Engineer: The target is a DUF3562 domain-containing protein from a Betaproteobacteria bacterium.

Target sequence: MQTPYENRDEEAFHQSVVNALAEEIRQPVENVRIVYESEFARLKSRAKVKNYLALLTSRRTREKLLGKPSE

Starting antibody Fv, with each chain numbered sequentially: VH: EVQLVESGGGLVQPGGSLRLSCAASGFTISFYAMHWVRQAPGKGLEWVASIFALGGPTYYADSVKGRFTISADTSKNTAYLQMNSLRAEDTAVYYCAREEIEIGGKEIIGMMYWGQGTLVTVSS VL: DIQMTQSPSSLSASVGDRVTITCRASQSIGNYLAWYQQKPGKAPKLLIYSASSLASGVPSRFSGSRSGTDFTLTISSLQPEDFATYYCQQTFSSSLTHTFGQGTKVEIK

Predicted structure:
Amino acid sequence: MQTPYENRDEEAFHQSVVNALAEEIRQPVENVRIVYESEFARLKSRAKVKNYLALLTSRRTREKLLGKPSE
Amino acid sequence: EVQLVESGGGLVQPGGSLRLSCAASGFTISFYAMHWVRQAPGKGLEWVASIFALGGPTYYADSVKGRFTISADTSKNTAYLQMNSLRAEDTAVYYCAREEIEIGGKEIIGMMYWGQGTLVTVSS
Amino acid sequence: DIQMTQSPSSLSASVGDRVTITCRASQSIGNYLAWYQQKPGKAPKLLIYSASSLASGVPSRFSGSRSGTDFTLTISSLQPEDFATYYCQQTFSSSLTHTFGQGTKVEIK
């Protein structure tokens, strides 16, 4: 399975974010990972603030799995 | 309503330790970058530390690196600043702030929400 | 390490004056610059982001501009509530080390 990550350090970091996110939103980690990696790939090519990708991806993943967020 | 409330400030001797808390309400800190910014009496703003609360990297100003630790407890919706080996020059009002990013990740907006600050006095 | 140099450190002005405050970055930071207003005993308030975009609820008399690494905050017609200290902040650093300028105090003449 091809991941959207450029190297093992990036992959390890984002997998730790996926695990923490899954616990935070109380969703199965595999479901969170699938949506997270899809959104990360999409955002990686378009976002100007690349150092915030994990944050933005986490927000989008929650939105897709739980419905619209409230700010 | 978004609110940030700092606590834990006080008088401490040089070399001592103190832990500041930033209790957040009206939002979930897991999905934001959180910052500590301090202001010495009569002086300007100085960025101190930042964290991405969910699994996040931490970042520190050179002046505090190795002495201060930023952390977050997402179950309590609270960010912390552990301050060790305190010095007189650490005397300041400490603010916590939430950073805003434009939806879609195109722009950094900045620190839109701030607490009211907590005073730390380091004195003999 | 990005240094932000603000000038002047203080100025005196009258209600109705046009006030200009400048901030220079030690390296190129694009438009990643914010301006804040702070009144005594209060937390800072965001005025401008991305060099020239007005934050929600900020009066249109405030504006920001960039020329290279020089950034300007302008108050077109100073009001009594605008006497405060103003700070620039770079938001360029990927490590979130978003340093501030040293501030400009705007006082009543």
């Amino acid at each position: 399975m091809q991941t959207p990550y450029e190297n093992r350090d990036e992959e390890a970091f984002h997998q730790s974010v996926v695990n923490a996110l899954a616990e935070e939103i109380r969703q199965p980690v595999e479901n969170v990972r699938i949506v997270y990696e899809s959104e990360f790939a999409r955002l990686k090519s378009r976002a100007k603030v690349k150092n915030y990708l994990a944050l933005l991806t986490s927000r989008r993943t929650r939105e897709k799995l739980l419905g619209k967020p409230s700010e | 309503e978004v609110q940030l409330v700092e606590s834990g400030g006080g008088l401490v001797q040089p070399g001592g330790s103190l832990r500041l808390s930033c209790a957040a309400s009206g939002f979930t800190i897991s999905f934001y970058a959180m910052h500590w910014v301090r202001q010495a009496p009569g002086k300007g703003l100085e960025w101190v530390a930042s964290i991405f609360a969910l699994g996040g990297p931490t970042y520190y100003a050179d002046s505090v690196k190795g002495r201060f630790t930023i952390s977050a407890d997402t179950s309590k919706n609270t960010a912390y600043l552990q301050m060790n080996s305190l010095r007189a020059e650490d005397t300041a009002v400490y603010y916590c702030a939430r950073e805003e990013i434009e939806i879609g990740g195109k722009e950094i907006i900045g620190m839109m929400y701030w607490g009211q600050g907590t005073l730390v006095t380091v004195s003999s | 390490d990005i240094q932000m140099t603000q000038s002047p450190s203080s100025l005196s002005a009258s209600v109705g004056d046009r006030v200009t405050i400048t901030c220079r970055a030690s390296q190129s930071i694009g438009n990643y610059l914010a301006w804040y207003q702070q009144k005594p005993g209060k937390a800072p308030k965001l005025l401008i982001y991305s060099a020239s975009s007005l934050a929600s609820g900020v009066p249109s008399r405030f504006s920001g501009s960039r020329s290279g690494t020089d950034f300007t905050l302008t108050i077109s017609s100073l009001q009594p509530e605008d006497f405060a200290t103003y700070y620039c902040q770079q938001t360029f650093s990927s490590s979130l080390t978003h340093t501030f300028g040293q501030g400009t105090k705007v006082e009543i003449k």

Analyst: Every structure and binding outcome here comes from computation, not measurement.

Engineer: Say we make heavy-chain Arg98→Tyr. Gain, loss, or no real change in binding?

Analyst: A large predicted loss. Neither residue makes steady contact with the target, so contacts don't explain it. Arg98 sits at the base of CDR-H3 and may support that loop's shape.

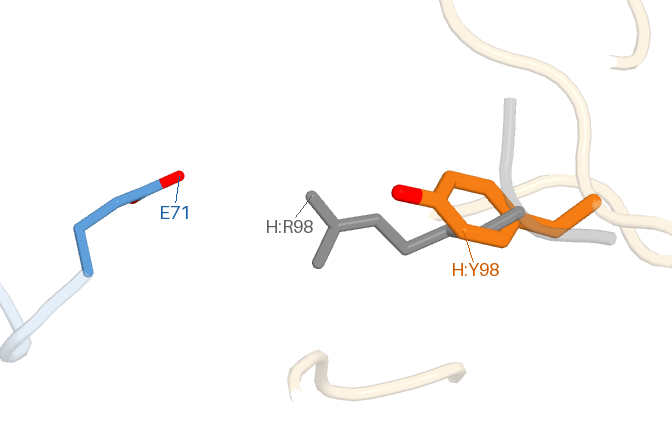
Heavy-chain Arg98→Tyr with target Glu71; in close-ups, old side chains are gray, new ones orange and target residues blue. Each close-up shows one of several predicted models, with close polar atoms joined by dashes; the text goes by what most predictions agree on, which may be fewer bonds.

Engineer: Could heavy-chain Leu54→Ile strengthen binding?

Analyst: No, it likely weakens it. In CDR-H2, both residues rest against the target's helical Ala20 and Leu21. Isoleucine branches closer to the backbone, which may suit this hydrophobic patch less well.

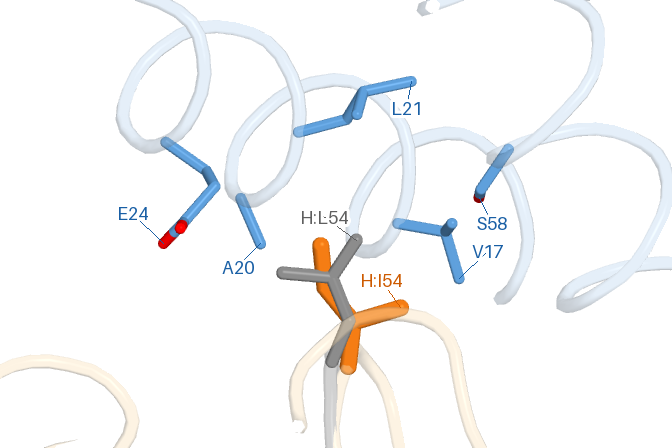
Heavy-chain Leu54→Ile with target Ala20 and Leu21.

Engineer: Is the effect of heavy-chain Phe52→Trp/Lys106→Arg positive, negative, or null?

Analyst: Positive, as predicted, and this mutant becomes the current lead. Phe52 in CDR-H2 contacts target Tyr52 and Leu55, whereas tryptophan covers Val17, Ala54 and Leu55. Position 106 in CDR-H3 only grazes the target either way. Broader hydrophobic coverage is a plausible cause, but the two substitutions aren't separated.

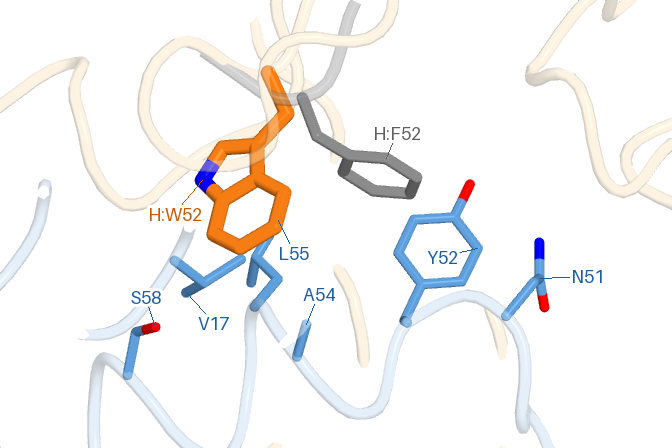
Heavy-chain Phe52→Trp with target Val17, Tyr52, Ala54 and Leu55.

Engineer: With heavy-chain Thr28→Asn/Ser30→Leu, does binding rise, fall or hold?

Analyst: It is predicted to fall. In CDR-H1, Asn28 gains a hydrogen bond to target Glu24, while Leu30 keeps serine's packing there but loses its hydrogen bond. A small hydroxyl may suit that carboxylate better, though either substitution could be responsible.

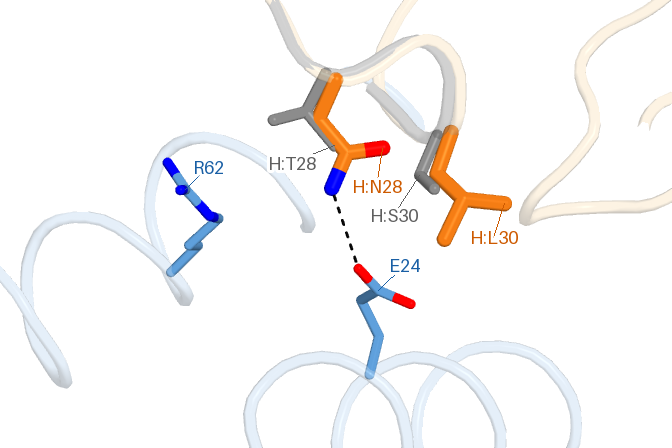
Heavy-chain Thr28→Asn/Ser30→Leu with target Glu24 and Arg62.

Engineer: Could heavy-chain Tyr32→Glu/Leu54→Tyr boost affinity?

Analyst: No, it likely drops sharply. Glu32 replaces ring packing on target Arg59 with a salt bridge, and Tyr54 leaves target Ala20 and Leu21 for Phe13. Heavy-chain Phe31 shifts toward target Val17 and Ala20, losing its Glu24 contact and its backbone hydrogen bond to Arg59. The new charge pair apparently cannot offset that rearrangement.

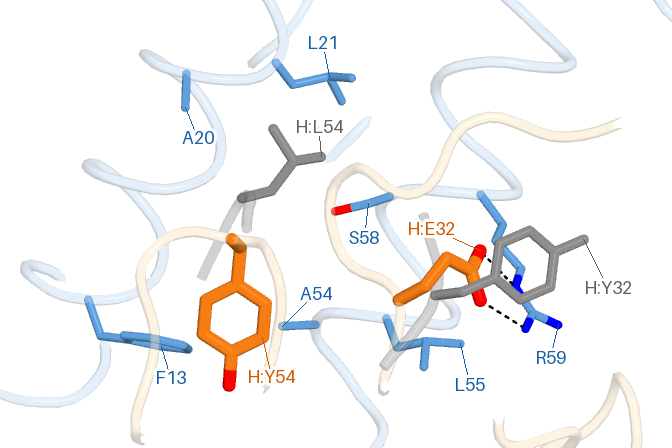
Heavy-chain Tyr32→Glu/Leu54→Tyr with target Phe13, Ala20, Leu21 and Arg59.

Engineer: Is light-chain Ser94→Gln positive, negative, or null for affinity?

Analyst: Essentially null in the prediction, so serine stays. Both residues lie against target Asn51 from CDR-L3, and the longer side chain finds no new partner.

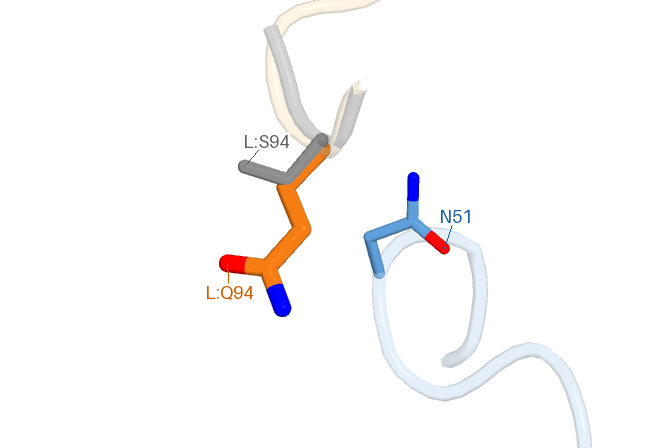
Light-chain Ser94→Gln with target Asn51.

Engineer: Say we introduce heavy-chain Leu54→Val. Gain, loss, or no change?

Analyst: A large predicted loss. The complex no longer has a reliable pose, so new contacts can't be read. Valine branches early like isoleucine and is shorter, suggesting that target Ala20 and Leu21 favor leucine's reach and shape.

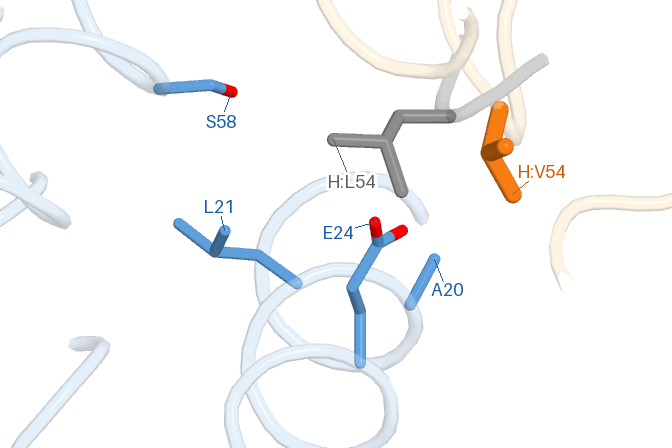
Heavy-chain Leu54→Val with target Ala20 and Leu21.

Engineer: Could heavy-chain Glu99→Ser/Ile108→Leu tighten binding?

Analyst: No, it likely weakens it greatly, and the binding arrangement becomes uncertain. In the current lead, both CDR-H3 residues hold target Tyr52: Glu99 hydrogen-bonds to it, and Ile108 presses against it and Val49. Serine may be too short for that bond, but the leucine could matter too.

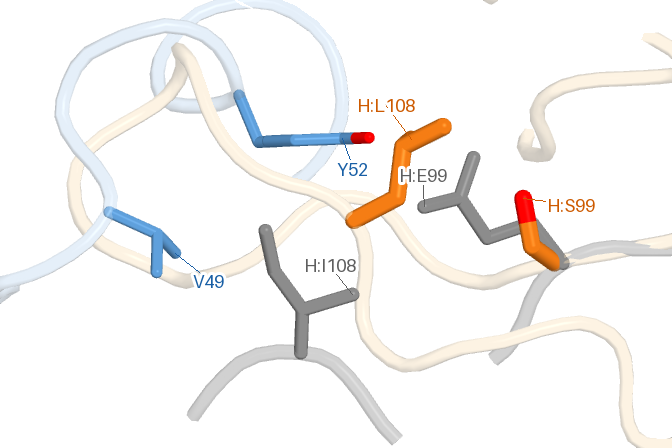
Heavy-chain Glu99→Ser/Ile108→Leu overlaid on the earlier design's pose, with target Val49 and Tyr52.

Engineer: What is the effect of heavy-chain Thr28→Asn/Ile103→Val/Arg106→Ala with light-chain Ser94→Asp?

Analyst: Strongly negative in the prediction, with no dependable pose. The three original heavy-chain residues only skim the target, and light-chain Ser94 touches target Asn51. Those modest contacts don't account for so large a drop.

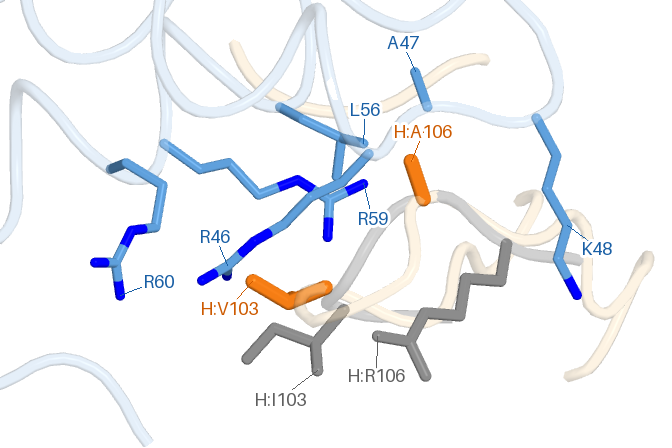
Heavy-chain Ile103→Val/Arg106→Ala with target Lys48, Leu56 and Arg59.

Engineer: Suppose we make light-chain Ser93→Thr. Gain, loss, or no real change?

Analyst: No real change is predicted, and serine stays. This CDR-L3 position goes from brushing target Asn51 to forming a backbone hydrogen bond with it, which seems to add little.

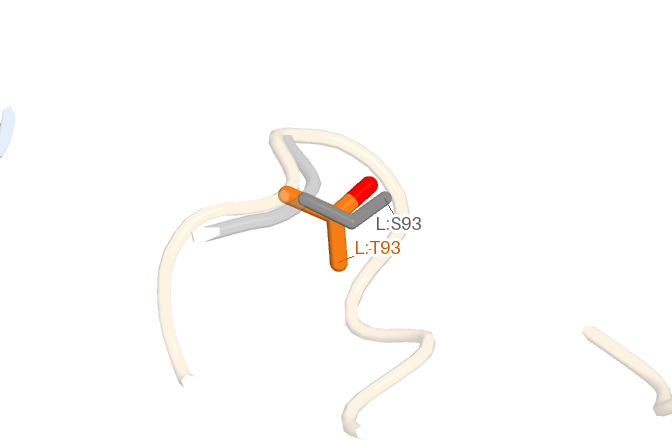
Light-chain Ser93→Thr, with no target residue close enough to be drawn.

Engineer: Could heavy-chain Ile103→Asp improve binding?

Analyst: Yes, it likely does, and this becomes the current lead. Isoleucine only grazes target Leu56, while aspartate lightly touches Leu43, Leu56 and Arg59. No salt bridge appears, so the contacts explain little, but a negative charge may suit this arginine-rich surface.

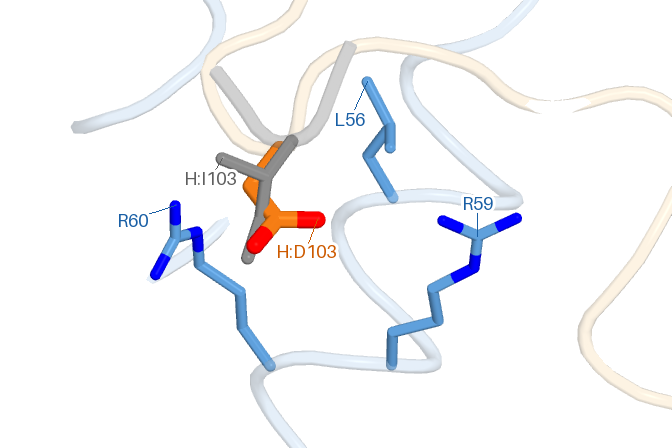
Heavy-chain Ile103→Asp with target Leu56, Arg59 and Arg60.

Engineer: Is heavy-chain Phe31→Leu with light-chain Ser93→Lys/Ser94→Asn/Ser95→Leu positive, negative, or null?

Analyst: Negative, by prediction. Phe31 spans target Leu21, Glu24, Ser58, Arg59 and Arg62, but leucine keeps only Ser58 and Arg59. In the light chain, the backbone hydrogen bond to target Asn51 moves from position 94 to 93, and Leu95 replaces Leu96 against target Tyr52. Losing the broad ring is a plausible cause, though it isn't isolated.

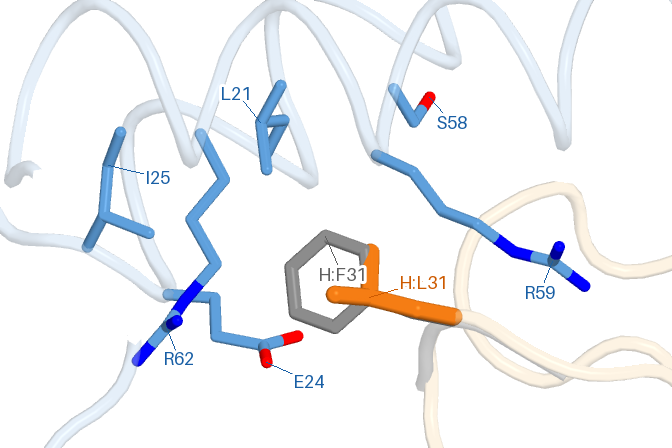
Heavy-chain Phe31→Leu with target Leu21, Glu24, Ser58, Arg59 and Arg62.

Engineer: Say we combine heavy-chain Ala33→Thr/Pro57→Leu/Gly104→Glu with light-chain His98→Phe. Gain, loss, or no change?

Analyst: A predicted gain, and all four carry into the current lead. Glu104 forms a salt bridge with target Arg42 that glycine cannot make. Leu57 meets target Phe13, where proline had no steady contact, and Thr33 stays peripheral. The light chain loosens: Phe98 lacks histidine's hydrogen bond to target Tyr52, and Ser94 and Leu96 lose contacts. The heavy-chain additions may outweigh that, but no single substitution can be credited.

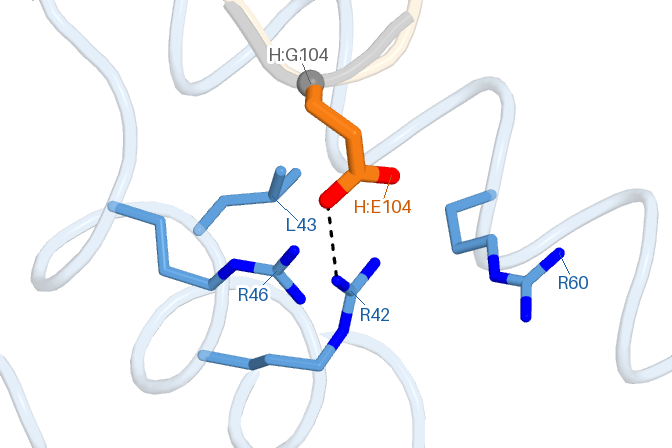
Heavy-chain Gly104→Glu with target Arg42, Leu43 and Arg46.

Engineer: Could heavy-chain Trp52→Phe/Asp103→Ile/Glu104→Gly with light-chain Ser93→Asn raise affinity?

Analyst: No, it likely lowers it. The heavy-chain reversions give up the target Val17 contact, the Arg42 salt bridge and the charge near Arg59. Light-chain Asn93 settles against target Asn51 and Tyr52, apparently without compensating.

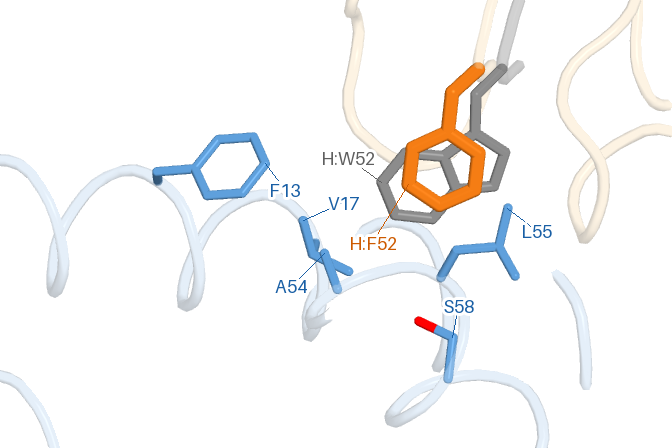
Heavy-chain Trp52→Phe with target Val17, Ala54 and Leu55.

Engineer: Which way does heavy-chain Thr28→Met/Phe31→Glu/Tyr32→Gln/Trp52→His move affinity?

Analyst: Downward, in the prediction. Glu31 makes a salt bridge with target Arg62, Gln32 hydrogen-bonds to target Arg59, and Met28 stays marginal. But position 31 loses target Leu21, Glu24 and Ser58, while His52 trades target Val17 and Ala54 for Tyr52. The added polar bonds seem a poor exchange for aromatic packing.

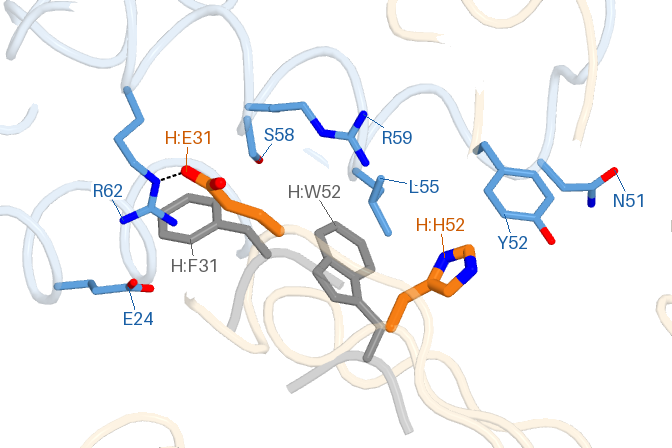
Heavy-chain Phe31→Glu/Trp52→His with target Glu24, Tyr52, Leu55, Arg59 and Arg62.

Engineer: Say we make heavy-chain Tyr32→Phe. Gain, loss, or no real change?

Analyst: No real change is expected, and tyrosine stays. Either ring lies against target Arg59, so the hydroxyl seems dispensable.

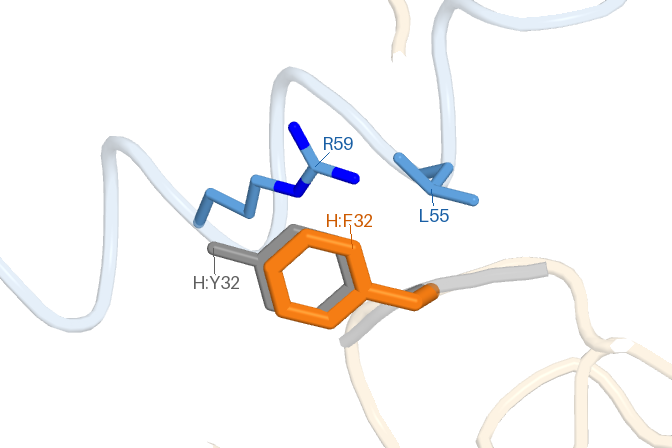
Heavy-chain Tyr32→Phe with target Leu55 and Arg59.

Engineer: Which design is best overall?

Analyst: The one carrying heavy-chain Ala33→Thr/Phe52→Trp/Pro57→Leu/Ile103→Asp/Gly104→Glu/Lys106→Arg and light-chain His98→Phe. It is predicted to bind far better than the start, with a confidently modelled interface.

Its sequence: VH: EVQLVESGGGLVQPGGSLRLSCAASGFTISFYTMHWVRQAPGKGLEWVASIWALGGLTYYADSVKGRFTISADTSKNTAYLQMNSLRAEDTAVYYCAREEIEDEGREIIGMMYWGQGTLVTVSS VL: DIQMTQSPSSLSASVGDRVTITCRASQSIGNYLAWYQQKPGKAPKLLIYSASSLASGVPSRFSGSRSGTDFTLTISSLQPEDFATYYCQQTFSSSLTFTFGQGTKVEIK

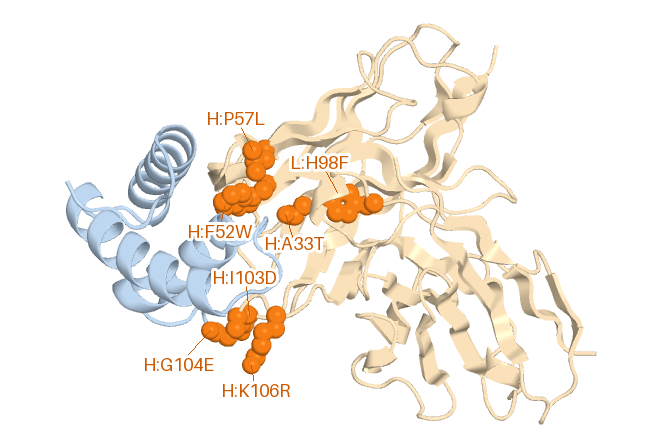
The whole final complex, with the target pale blue, the binder pale orange and side chains that differ from the start as orange spheres.

Engineer: What does this target want from a binder?

Analyst: The predictions favor an interface carried by the heavy chain, with broad hydrophobic coverage of the target's helices. That means aromatic rings at heavy-chain 31 and 32 against target Arg59, tryptophan at 52 over target Val17, Ala54 and Leu55, and leucine at 54 on target Ala20 and Leu21. Heavy-chain Leu57 adds contact with target Phe13.

They also favor keeping heavy-chain Ser30 bonded to target Glu24, and heavy-chain Glu99, Ile101 and Ile108 around target Tyr52. Acidic side chains at heavy-chain 103 and 104 appear to suit the nearby target arginines. Of the favorable substitutions, only Ile103→Asp is seen alone.

The predictions disfavor isoleucine or valine at heavy-chain 54, tyrosine in place of heavy-chain Arg98, and combinations that trade the CDR-H1 rings for polar contacts. Light-chain 93 and 94 tolerate the single polar substitutions tried, with no clear predicted benefit.